User: What surface does the binder cover on this alpha/beta hydrolase from Halobacteria?

Target: MVTTRSVDGTGIAYERHGDGQPLICLHGGMAPRQYWQPVRPYFDEYGVVVPQRPGFGTCLEDPAAIGADEVLNREVRYVRTLADAVDGDPILFGHSYGALTAIEAATGTAVDAVLAYEPAVLPDGYRTEADLADRMATLVDDGERREAVKRYVEQVLHPDGIDDLDTWLAEWPVWPDCVDLAEEVVRMNRAVERYRLPAGLDVEAPVLVMTGTNGPDFLRESAREVHEALPHSRLVEFDGVSHSGPGEAPERVSEEVRSFLRT

Starting minibinder: MEELFEELEERLEELKEENPEEFEKVKEFIESFWYFYHMSGRPPEKFIEWLKNLFEKNFPDPSESIYELFELLIEIFEARN

A model of the two together, with the target as the first chain:
Amino acid sequence: MVTTRSVDGTGIAYERHGDGQPLICLHGGMAPRQYWQPVRPYFDEYGVVVPQRPGFGTCLEDPAAIGADEVLNREVRYVRTLADAVDGDPILFGHSYGALTAIEAATGTAVDAVLAYEPAVLPDGYRTEADLADRMATLVDDGERREAVKRYVEQVLHPDGIDDLDTWLAEWPVWPDCVDLAEEVVRMNRAVERYRLPAGLDVEAPVLVMTGTNGPDFLRESAREVHEALPHSRLVEFDGVSHSGPGEAPERVSEEVRSFLRT
Amino acid sequence: MEELFEELEERLEELKEENPEEFEKVKEFIESFWYFYHMSGRPPEKFIEWLKNLFEKNFPDPSESIYELFELLIEIFEARN
């Protein structure tokens, strides 16, 4: 485990595997850095860098110390600090919320490329119900942390529903940790709800935007809107692949990444 | 089903005592795989091929203990059908 510091003094903990060009893998809201470990062998020519977001695991930052209006900006600075600290010309690979932070970080940091799997951006048609963070916060304040996380799963991860959600959650190995991190999930969702995709994103680096056909419809639409907002991007759609695409189809994803980076 | 999960926990504890380094790798794999399974929303039987592919890539020369844990994980998903 390696540690560095952002400009605001935030400790940044990360693991590095291999000596190749840095590939910084940015996890989403309920996918701690361990999410990337089974995927790592598919990128073995890179120096795979796996950081923990503020408030998750080995990051010692107190989540409550982050102002609600500054959550996204602080996480973007976290990514930029890490990109500047690693030796080489880093590539950012983000999943979900991590894809949003990767794209935004690239506006202010020299990176070779951005790889974005289903960035967590709300399309215009999905903003009339953009109150999930407030509903979860109310539940957390009432001591109902489990119910708060259940609302996130129902609305974001599986909007078409899950039979017997309580059994499904009890069998999910990250479920106890996710309940303990309910405040961080609230903070992340509030940042997503407040974020407005600019008409044009000023990203000089090439961006590969990725989505699957078997995940939530709003994330596929998000990928299209993000692609349209970027000056230098390619959009790839993986038939039959869900929101968990990097872990679900790592061979297909890594092949597209390599093809993209050669151009 | 509860019996299969109890056996899984028991074997993981044995591995932890015998080879802590292998235990940590297996623990991370199981946690991530289970996350992929839940994130995808797919029925367990359709996810078994993914599990086999991920296992082979992450453990190309598995010890007998690791292979038996993998077989048990397969059995758990088969029992959910």
């Amino acid at each position: 485990m390696v540690t560095t510091r952002s400009v605001d003094g935030t400790g940044i903990a990360y693991e590095r595997h291999g000596d190749g060009q840095p590939l910084i893998c940015l996890h989403g809201g309920m996918a701690p850095r361990q999410y990337w470990q089974p995927v790592r062998p598919y990128f073995d020519e890179y120096g795979v860098v796996v950081p923990q977001r503020p408030g998750f695991g080995t990051c010692l930052e107190d989540p409550a110390a982050i102002g609600a209006d500054e959550v996204l900006n602080r996480e973007v600075r976290y990514v930029r600090t890490l990109a500047d600290a690693v030796d080489g010309d880093p590539i950012l690979f983000g999943h979900s919320y991590g894809a949003l932070t990767a794209i935004e970080a690239a506006t202010g940091t020299a990176v070779d490329a951005v790889l974005a799997y289903e960035p967590a951006v709300l399309p215009d048609g999905y903003r009339t119900e953009a109150d999930l963070a407030d509903r979860m916060a109310t539940l957390v304040d009432d001591g109902e942390r489990r119910e708060a996380v259940k609302r996130y799963v129902e609305q974001v991860l599986h909007p078409d529903g899950i039979d017997d959600l309580d059994t499904w959650l009890a069998e999910w190995p990250v479920w106890p940790d996710c309940v303990d991190l309910a405040e961080e999930v609230v903070r992340m969702n509030r940042a997503v709800e407040r974020y407005r995709l600019p008409a044009g994103l000023d990203v000089e680096a090439p961006v590969l935007v990725m989505t699957g056909t078997n995940g939530p419809d709003f994330l596929r639409e998000s990928a299209r809107e993000v692609h349209e907002a970027l000056p230098h991007s390619r959009l790839v759609e993986f038939d039959g692949v869900s929101h968990s695409g990097p872990g679900e189809a790592p061979e297909r994803v890594s092949e597209e990444v390599r093809s993209f980076l050669r151009t | 089903m509860e019996e299969l999960f109890e056996e899984l926990e028991e074997r993981l504890e044995e591995l932890k005592e015998e080879n802590p380094e292998e235990f940590e790798k297996v623990k991370e794999f199981i946690e991530s795989f289970w996350y992929f399974y839940h994130m995808s929303g797919r029925p367990p039987e359709k996810f078994i091929e993914w599990l086999k592919n991920l296992f082979e890539k992450n453990f190309p020369d598995p010890s007998e203990s690791i292979y038996e844990l993998f077989e048990l994980l397969i059995e758990i998903f088969e029992a959910r059908n």

Reply: It covers the target's helical stretch from Gln34 to Tyr42, an aromatic patch around Trp168 and Trp172, and the segment around Gly247 and Pro250, mainly with its second and third helices. All structures and changes in binding here are computed, not measured. Mutations are always in the binder, and the residues they contact belong to the target.

User: How does the mutant with E28D, S32A and F36M fare?

Reply: In the binder's second helix, Glu28 grazes target Gln37, Ser32 hydrogen-bonds to the Gln34 backbone and touches Pro38, and Phe36 meets Tyr35, Pro38 and Gly247. The mutant ranks far better and becomes the running best. Asp28 rests against target Gln34 and Gln37, Ala32 against Gln34, Tyr35 and Pro38, and Met36 keeps the ring's partners while adding a backbone hydrogen bond to Ser244. Smaller or more flexible side chains may seat the helix more closely, though no mutation can be credited alone.

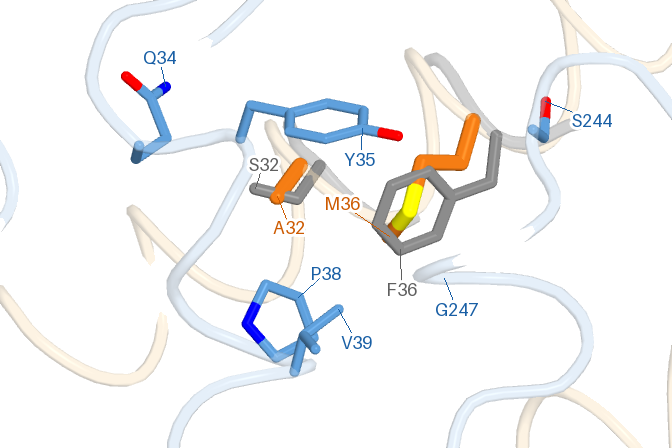
F36M and S32A near target Tyr35, Pro38 and Gly247, with old side chains gray, new ones orange and target residues blue. The close-ups each come from a single predicted structure, whose polar contacts are dashed; the text follows the consensus of the predictions, so the two can differ.

User: What about adding E31F, G41S and N58Y?

Reply: Glu31 hydrogen-bonds to target Gln34, the loop residue Gly41 brushes His158 and Trp168, and Asn58, in the third helix, bonds to the Pro38 backbone. This ranks better, so all three carry forward into the running best. In a shifted pose, Phe31 spans target Gln34, Pro173 and Val174, Tyr58 bonds to the Gln37 backbone and touches Pro41, and Ser41 has no lasting partner. Binder Asp28 gains a hydrogen bond to Gln37 and a salt bridge with Arg40. Covering nonpolar surface with a ring plausibly helps.

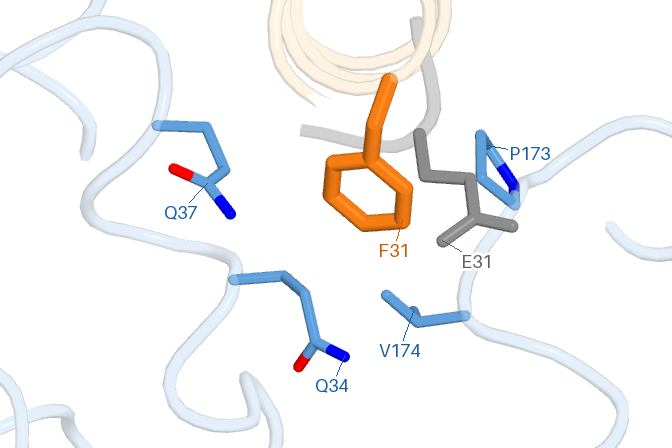
E31F beside target Gln34, Pro173 and Val174.

User: And K25E, H38Q and N53K?

Reply: Lys25 has no steady partner, His38 lies against target Trp168, Glu171 and Trp172, and Asn53 hydrogen-bonds to Glu251. The result ranks far worse. The pose moves, and Gln38 retains only Trp168. Lys53 forms a salt bridge with Glu251, which apparently cannot offset the other changes.

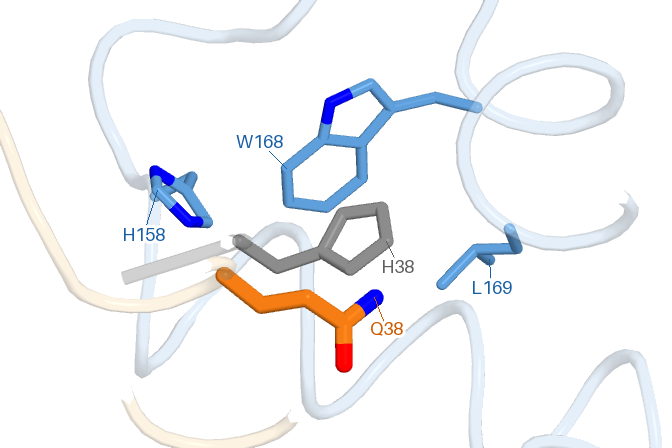
H38Q near target His158 and Trp168, with the old binder overlaid on the new pose.

User: What happens with D28H, W34M and Y58Q?

Reply: Asp28 holds target Gln37 and Arg40, Trp34 leans on Pro173, and Tyr58 meets Gln37 and Pro41. Together they rank far worse. His28 touches only Gln34 and Met34 hardly reaches Pro173, while Gln58 keeps similar partners. Losing the salt bridge and the broad tryptophan ring could both matter.

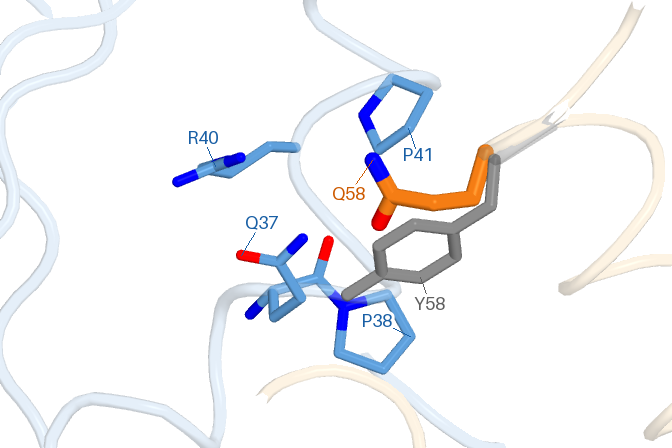
Y58Q beside target Gln37 and Pro41.

User: How about H38Q with R42L and K57L?

Reply: His38 sits at the target's tryptophan patch, Arg42 bonds from a loop to the Glu248 backbone, and Lys57 lies along Pro41 and Tyr42. This mutant ranks about the same, and the running best stays. Gln38 now keeps all of histidine's partners, Leu42 touches Glu248, and Leu57 covers Pro41 and Tyr42. Neither positive charge seems essential, and H38Q alone probably does not explain the earlier drop.

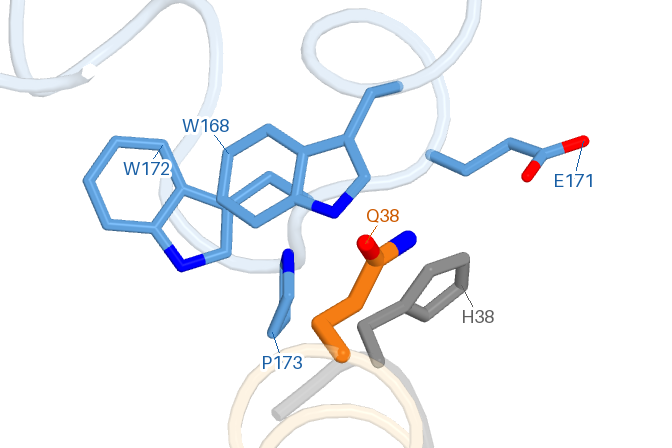
H38Q beside target Trp168, Glu171 and Trp172.

User: What do E24K, K25E and L54I do?

Reply: Glu24 and Lys25 make no lasting contacts, while Leu54 touches target Pro38 and has a backbone hydrogen bond to Tyr42. They rank far worse. Lys24 pairs with target Glu15 and Ile54 meets Pro38 and Pro250, but binder Asp28 loses its bonds to Gln37 and Arg40, which may outweigh the new pairing.

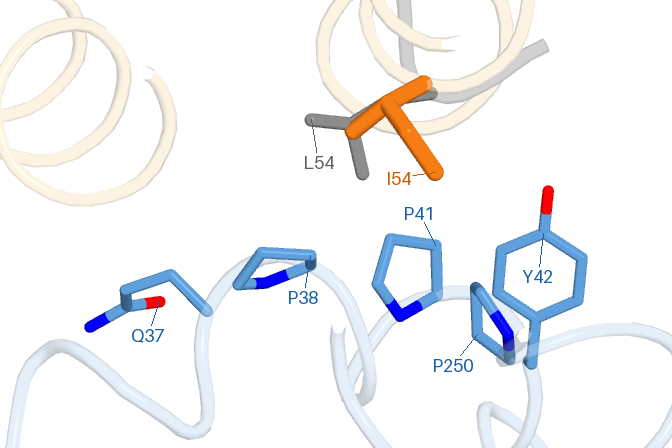
L54I near target Pro38, Tyr42 and Pro250.

User: Suppose E24K and K25E come with S63T instead?

Reply: None of the old residues, including Ser63 in a loop, steadily touches the target. Again the mutant ranks far worse. Lys24 pairs with target Glu15 but sits near the like-charged Arg33, Glu25 pairs with Arg40, and binder Asp28 loses its Gln37 hydrogen bond. Every mutant carrying K25E drops, making it a suspect, though it is never tested alone.

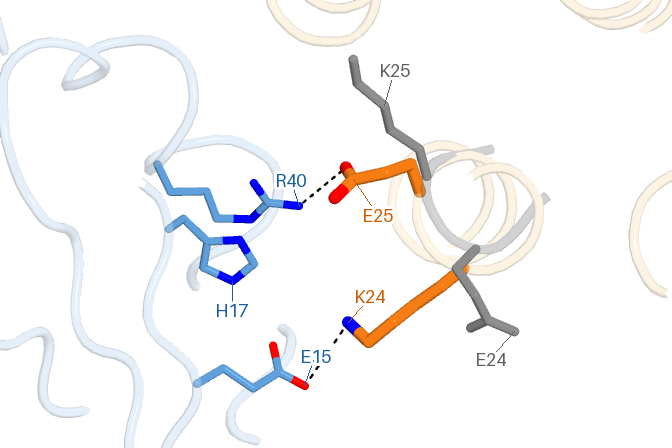
E24K and K25E near target Glu15 and Arg40.

User: What of M39L, K57I and R80N?

Reply: Met39 rests on target Trp168, Lys57 on Pro41 and Tyr42, and Arg80, in the fourth helix, forms a salt bridge with Glu171. This combination ranks far worse. Leu39 meets Ser244 instead, Asn80 loses contact, and Ile57 keeps its partners. The missing salt bridge and tryptophan contact are plausible causes.

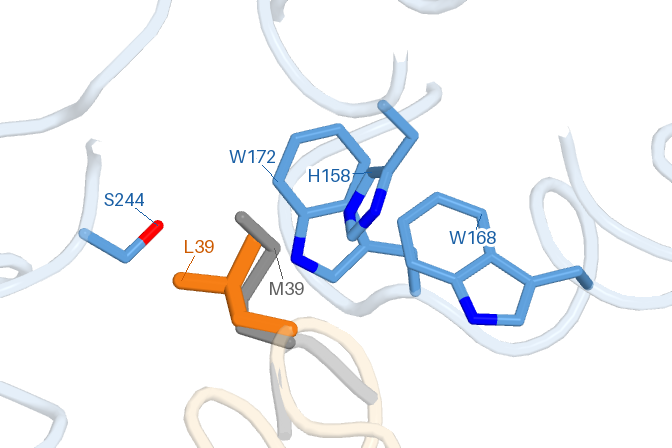
M39L near target Trp168 and Ser244.

User: And A32V, W50R and L54S?

Reply: Ala32 sits against target Gln37 and Pro38. Trp50 covers Pro38 and Pro250 and bonds to the Gly247 backbone, and Leu54 also touches Pro38. The mutant ranks far worse. The binder shifts, with Val32 meeting Gln34, Tyr35 and Pro38, Arg50 turning toward Glu248, and Ser54 losing contact. Polar replacements probably strip away the hydrophobic cover that suits Pro38.

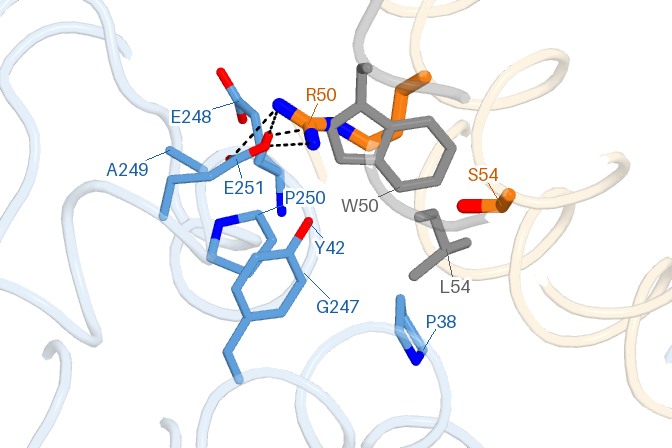
W50R and L54S near target Pro38, Glu248 and Pro250.

User: How does A32V do with H38F and R42V?

Reply: Ala32 adjoins target Gln37 and Pro38, His38 the tryptophan patch, and Arg42 Glu248. These rank far worse. In an altered pose, Phe38 meets Val153 and Trp168 but leaves Glu171 and Trp172, Val32 adds Gln34, and Val42 lacks the hydrogen bond. Leucine also lacks it without evident cost, so crowding at binder position 32 or 38 seems likelier.

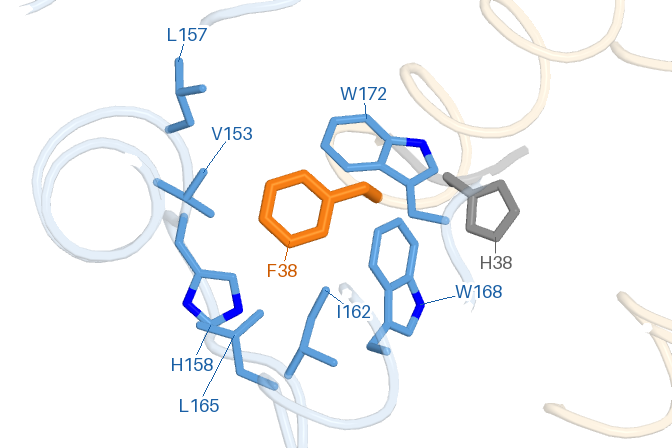
H38F near target Val153, Trp168 and Trp172.

User: And A32V with Y35R and R42Y?

Reply: Alongside those Ala32 and Arg42 contacts, binder Tyr35 rests against the target's own Tyr35. It ranks far worse. No reliable pose emerges, so contacts cannot explain the result, although placing a charge at an aromatic contact could be costly.

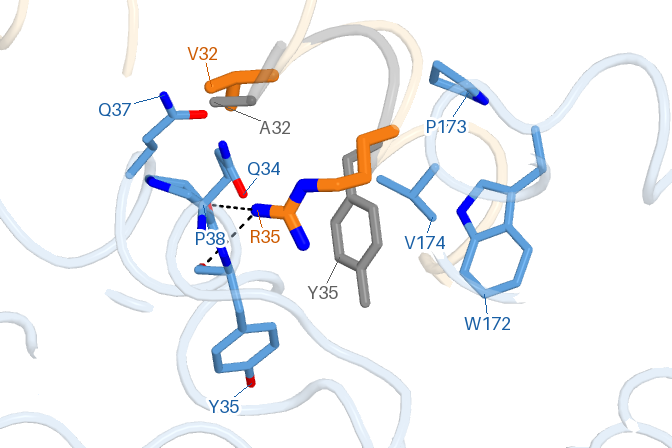
Y35R and A32V near target Tyr35 and Pro38.

User: What about F31H, N53E and R80A?

Reply: Phe31 covers target Gln34, Pro173 and Val174, Asn53 bonds to Glu251, and Arg80 pairs with Glu171. The set ranks far worse. His31 gains a hydrogen bond to Gln37 but leaves Val174, Glu53 only skims Tyr42, and Ala80 touches nothing steadily. The new bond probably cannot repay those losses.

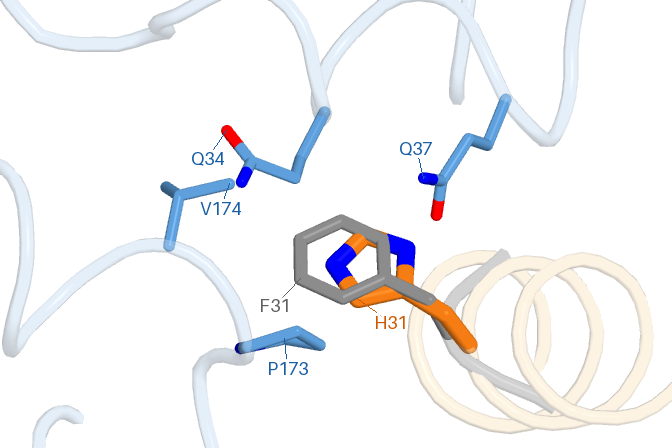
F31H beside target Gln34, Gln37, Pro173 and Val174.

User: How do F31Y, Y35Q and K57R compare?

Reply: Phe31 reaches target Pro173 and Val174, Tyr35 meets its target namesake, and Lys57 lines Pro41 and Tyr42. Compared with the running best, they rank far worse. Tyr31 keeps only Gln34 and Gln35 scarcely touches the target, while Arg57 preserves its contacts. Weakened aromatic packing is the likely problem.

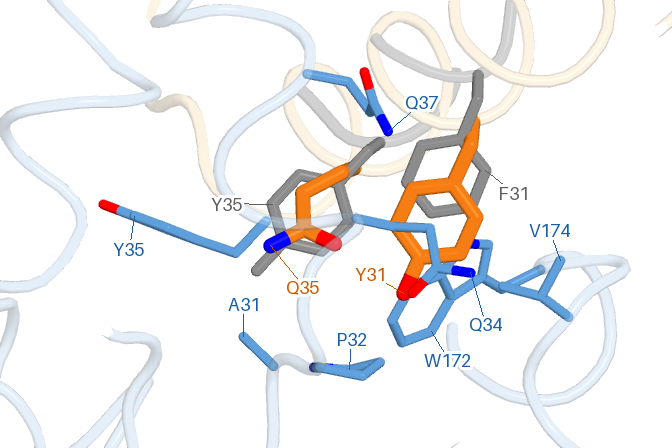
F31Y and Y35Q near target Gln34, Tyr35 and Val174.

User: What comes of D28K, F31M and L54M?

Reply: Asp28 pairs with target Arg40, Phe31 covers Pro173 and Val174, and Leu54 touches Pro38. This mutant ranks far worse. Its placement is too uncertain to read contacts, but lysine near target Arg40 would be expected to turn attraction into repulsion.

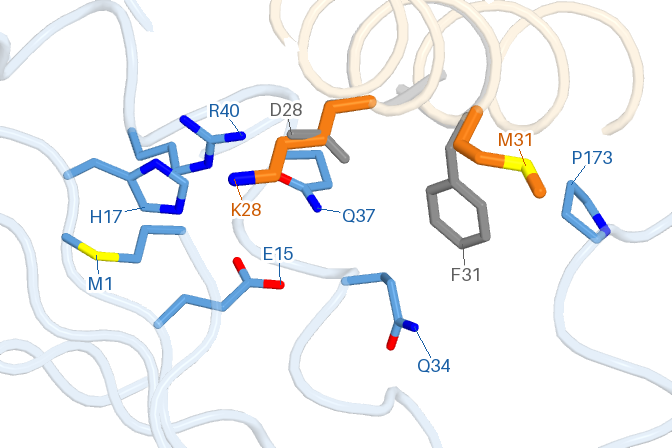
F31M and D28K near target Gln34, Arg40 and Pro173, with the mutant overlaid on the earlier design's pose.

User: And D28Q, Y35L and W50L?

Reply: Asp28 engages target Gln37 and Arg40, Tyr35 the target's Tyr35, and Trp50 Pro38, Gly247 and Pro250. The outcome ranks far worse. Gln28 hydrogen-bonds to Arg40 without the charge pairing, Leu35 meets Tyr35, Pro38 and Pro173, and Leu50 touches only Glu251. Leucine may be too small to replace tryptophan here.

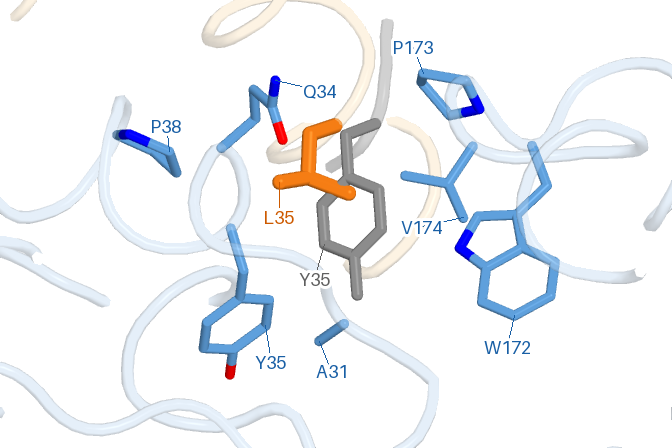
Y35L among target Tyr35, Pro38 and Pro173.

User: What about R42W, N53E and Y58F?

Reply: Arg42 bonds to the target's Glu248 backbone, Asn53 to Glu251, and Tyr58 to the Gln37 backbone. This one ranks worse. Trp42 and Phe58 stay in contact without those hydrogen bonds, and Glu53 sits near Glu251, where like charges probably repel.

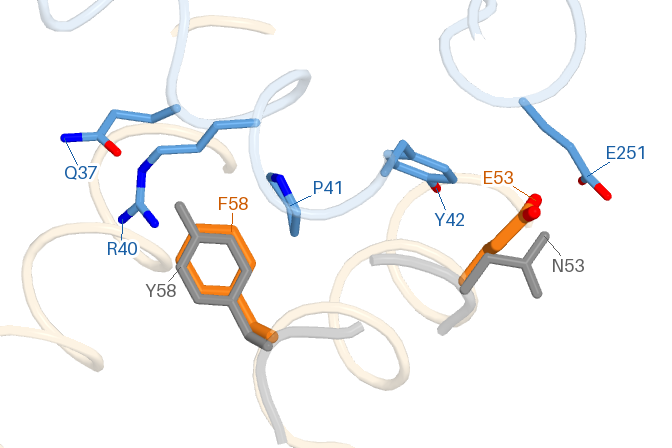
Y58F and N53E near target Gln37, Pro41 and Glu251.

User: And H38E, N53E and Y58S?

Reply: His38 occupies the target's tryptophan patch, Asn53 bonds to Glu251, and Tyr58 spans Gln37 and Pro41. The mutant ranks far worse. As the pose shifts, Glu38 bonds to His158 and Trp168 but leaves Trp172, Glu53 again faces Glu251, and Ser58 makes only glancing contact. Binder Asp28 also loses its partners. Added acids and a missing ring may together unseat the binder.

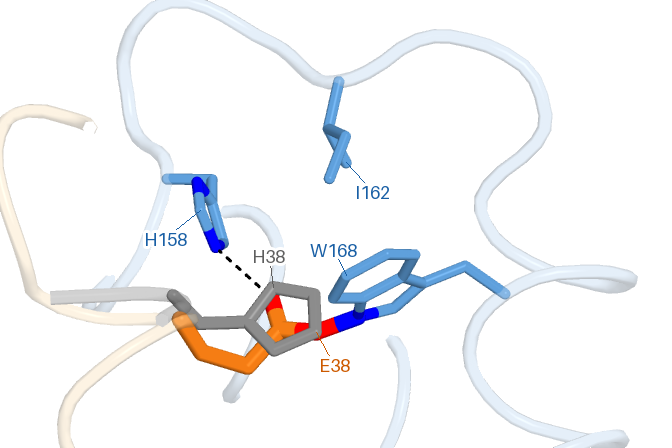
H38E near target His158 and Trp168, with the old binder overlaid on the new pose.

User: Which design is best overall?

Reply: The one carrying E28D, E31F, S32A, F36M, G41S and N58Y. It ranks far better than the start, with a confidently predicted interface.

Final design: MEELFEELEERLEELKEENPEEFEKVKDFIFAFWYMYHMSSRPPEKFIEWLKNLFEKYFPDPSESIYELFELLIEIFEARN

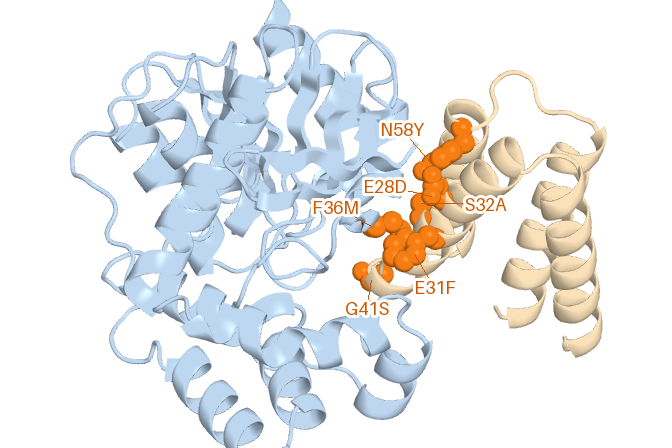
The whole final complex, target pale blue and binder pale orange, with side chains that differ from the start as orange spheres.

User: What does this target want from a binder?

Reply: The predictions favor a hydrophobic center with polar edges, though grouped mutations leave individual roles uncertain. Around target Pro38, they favor a small binder Ala32, flexible Met36, and bulky Trp50 and Leu54. They favor binder rings at Phe31 and Trp34 near target Pro173, at Tyr35 against target Tyr35, and at Tyr58 beside Pro41. Binder Met39 and histidine, or possibly glutamine, at 38 suit the Trp168 patch.

At the edges, they favor binder Asp28 facing Arg40, Arg80 facing Glu171, and neutral Asn53 facing Glu251. Binder positions 42 and 57 appear to tolerate leucine. The predictions argue against valine at 32, glutamate at 25 or 53, losing the acid at 28, and trading the central hydrophobic contacts for new polar bonds.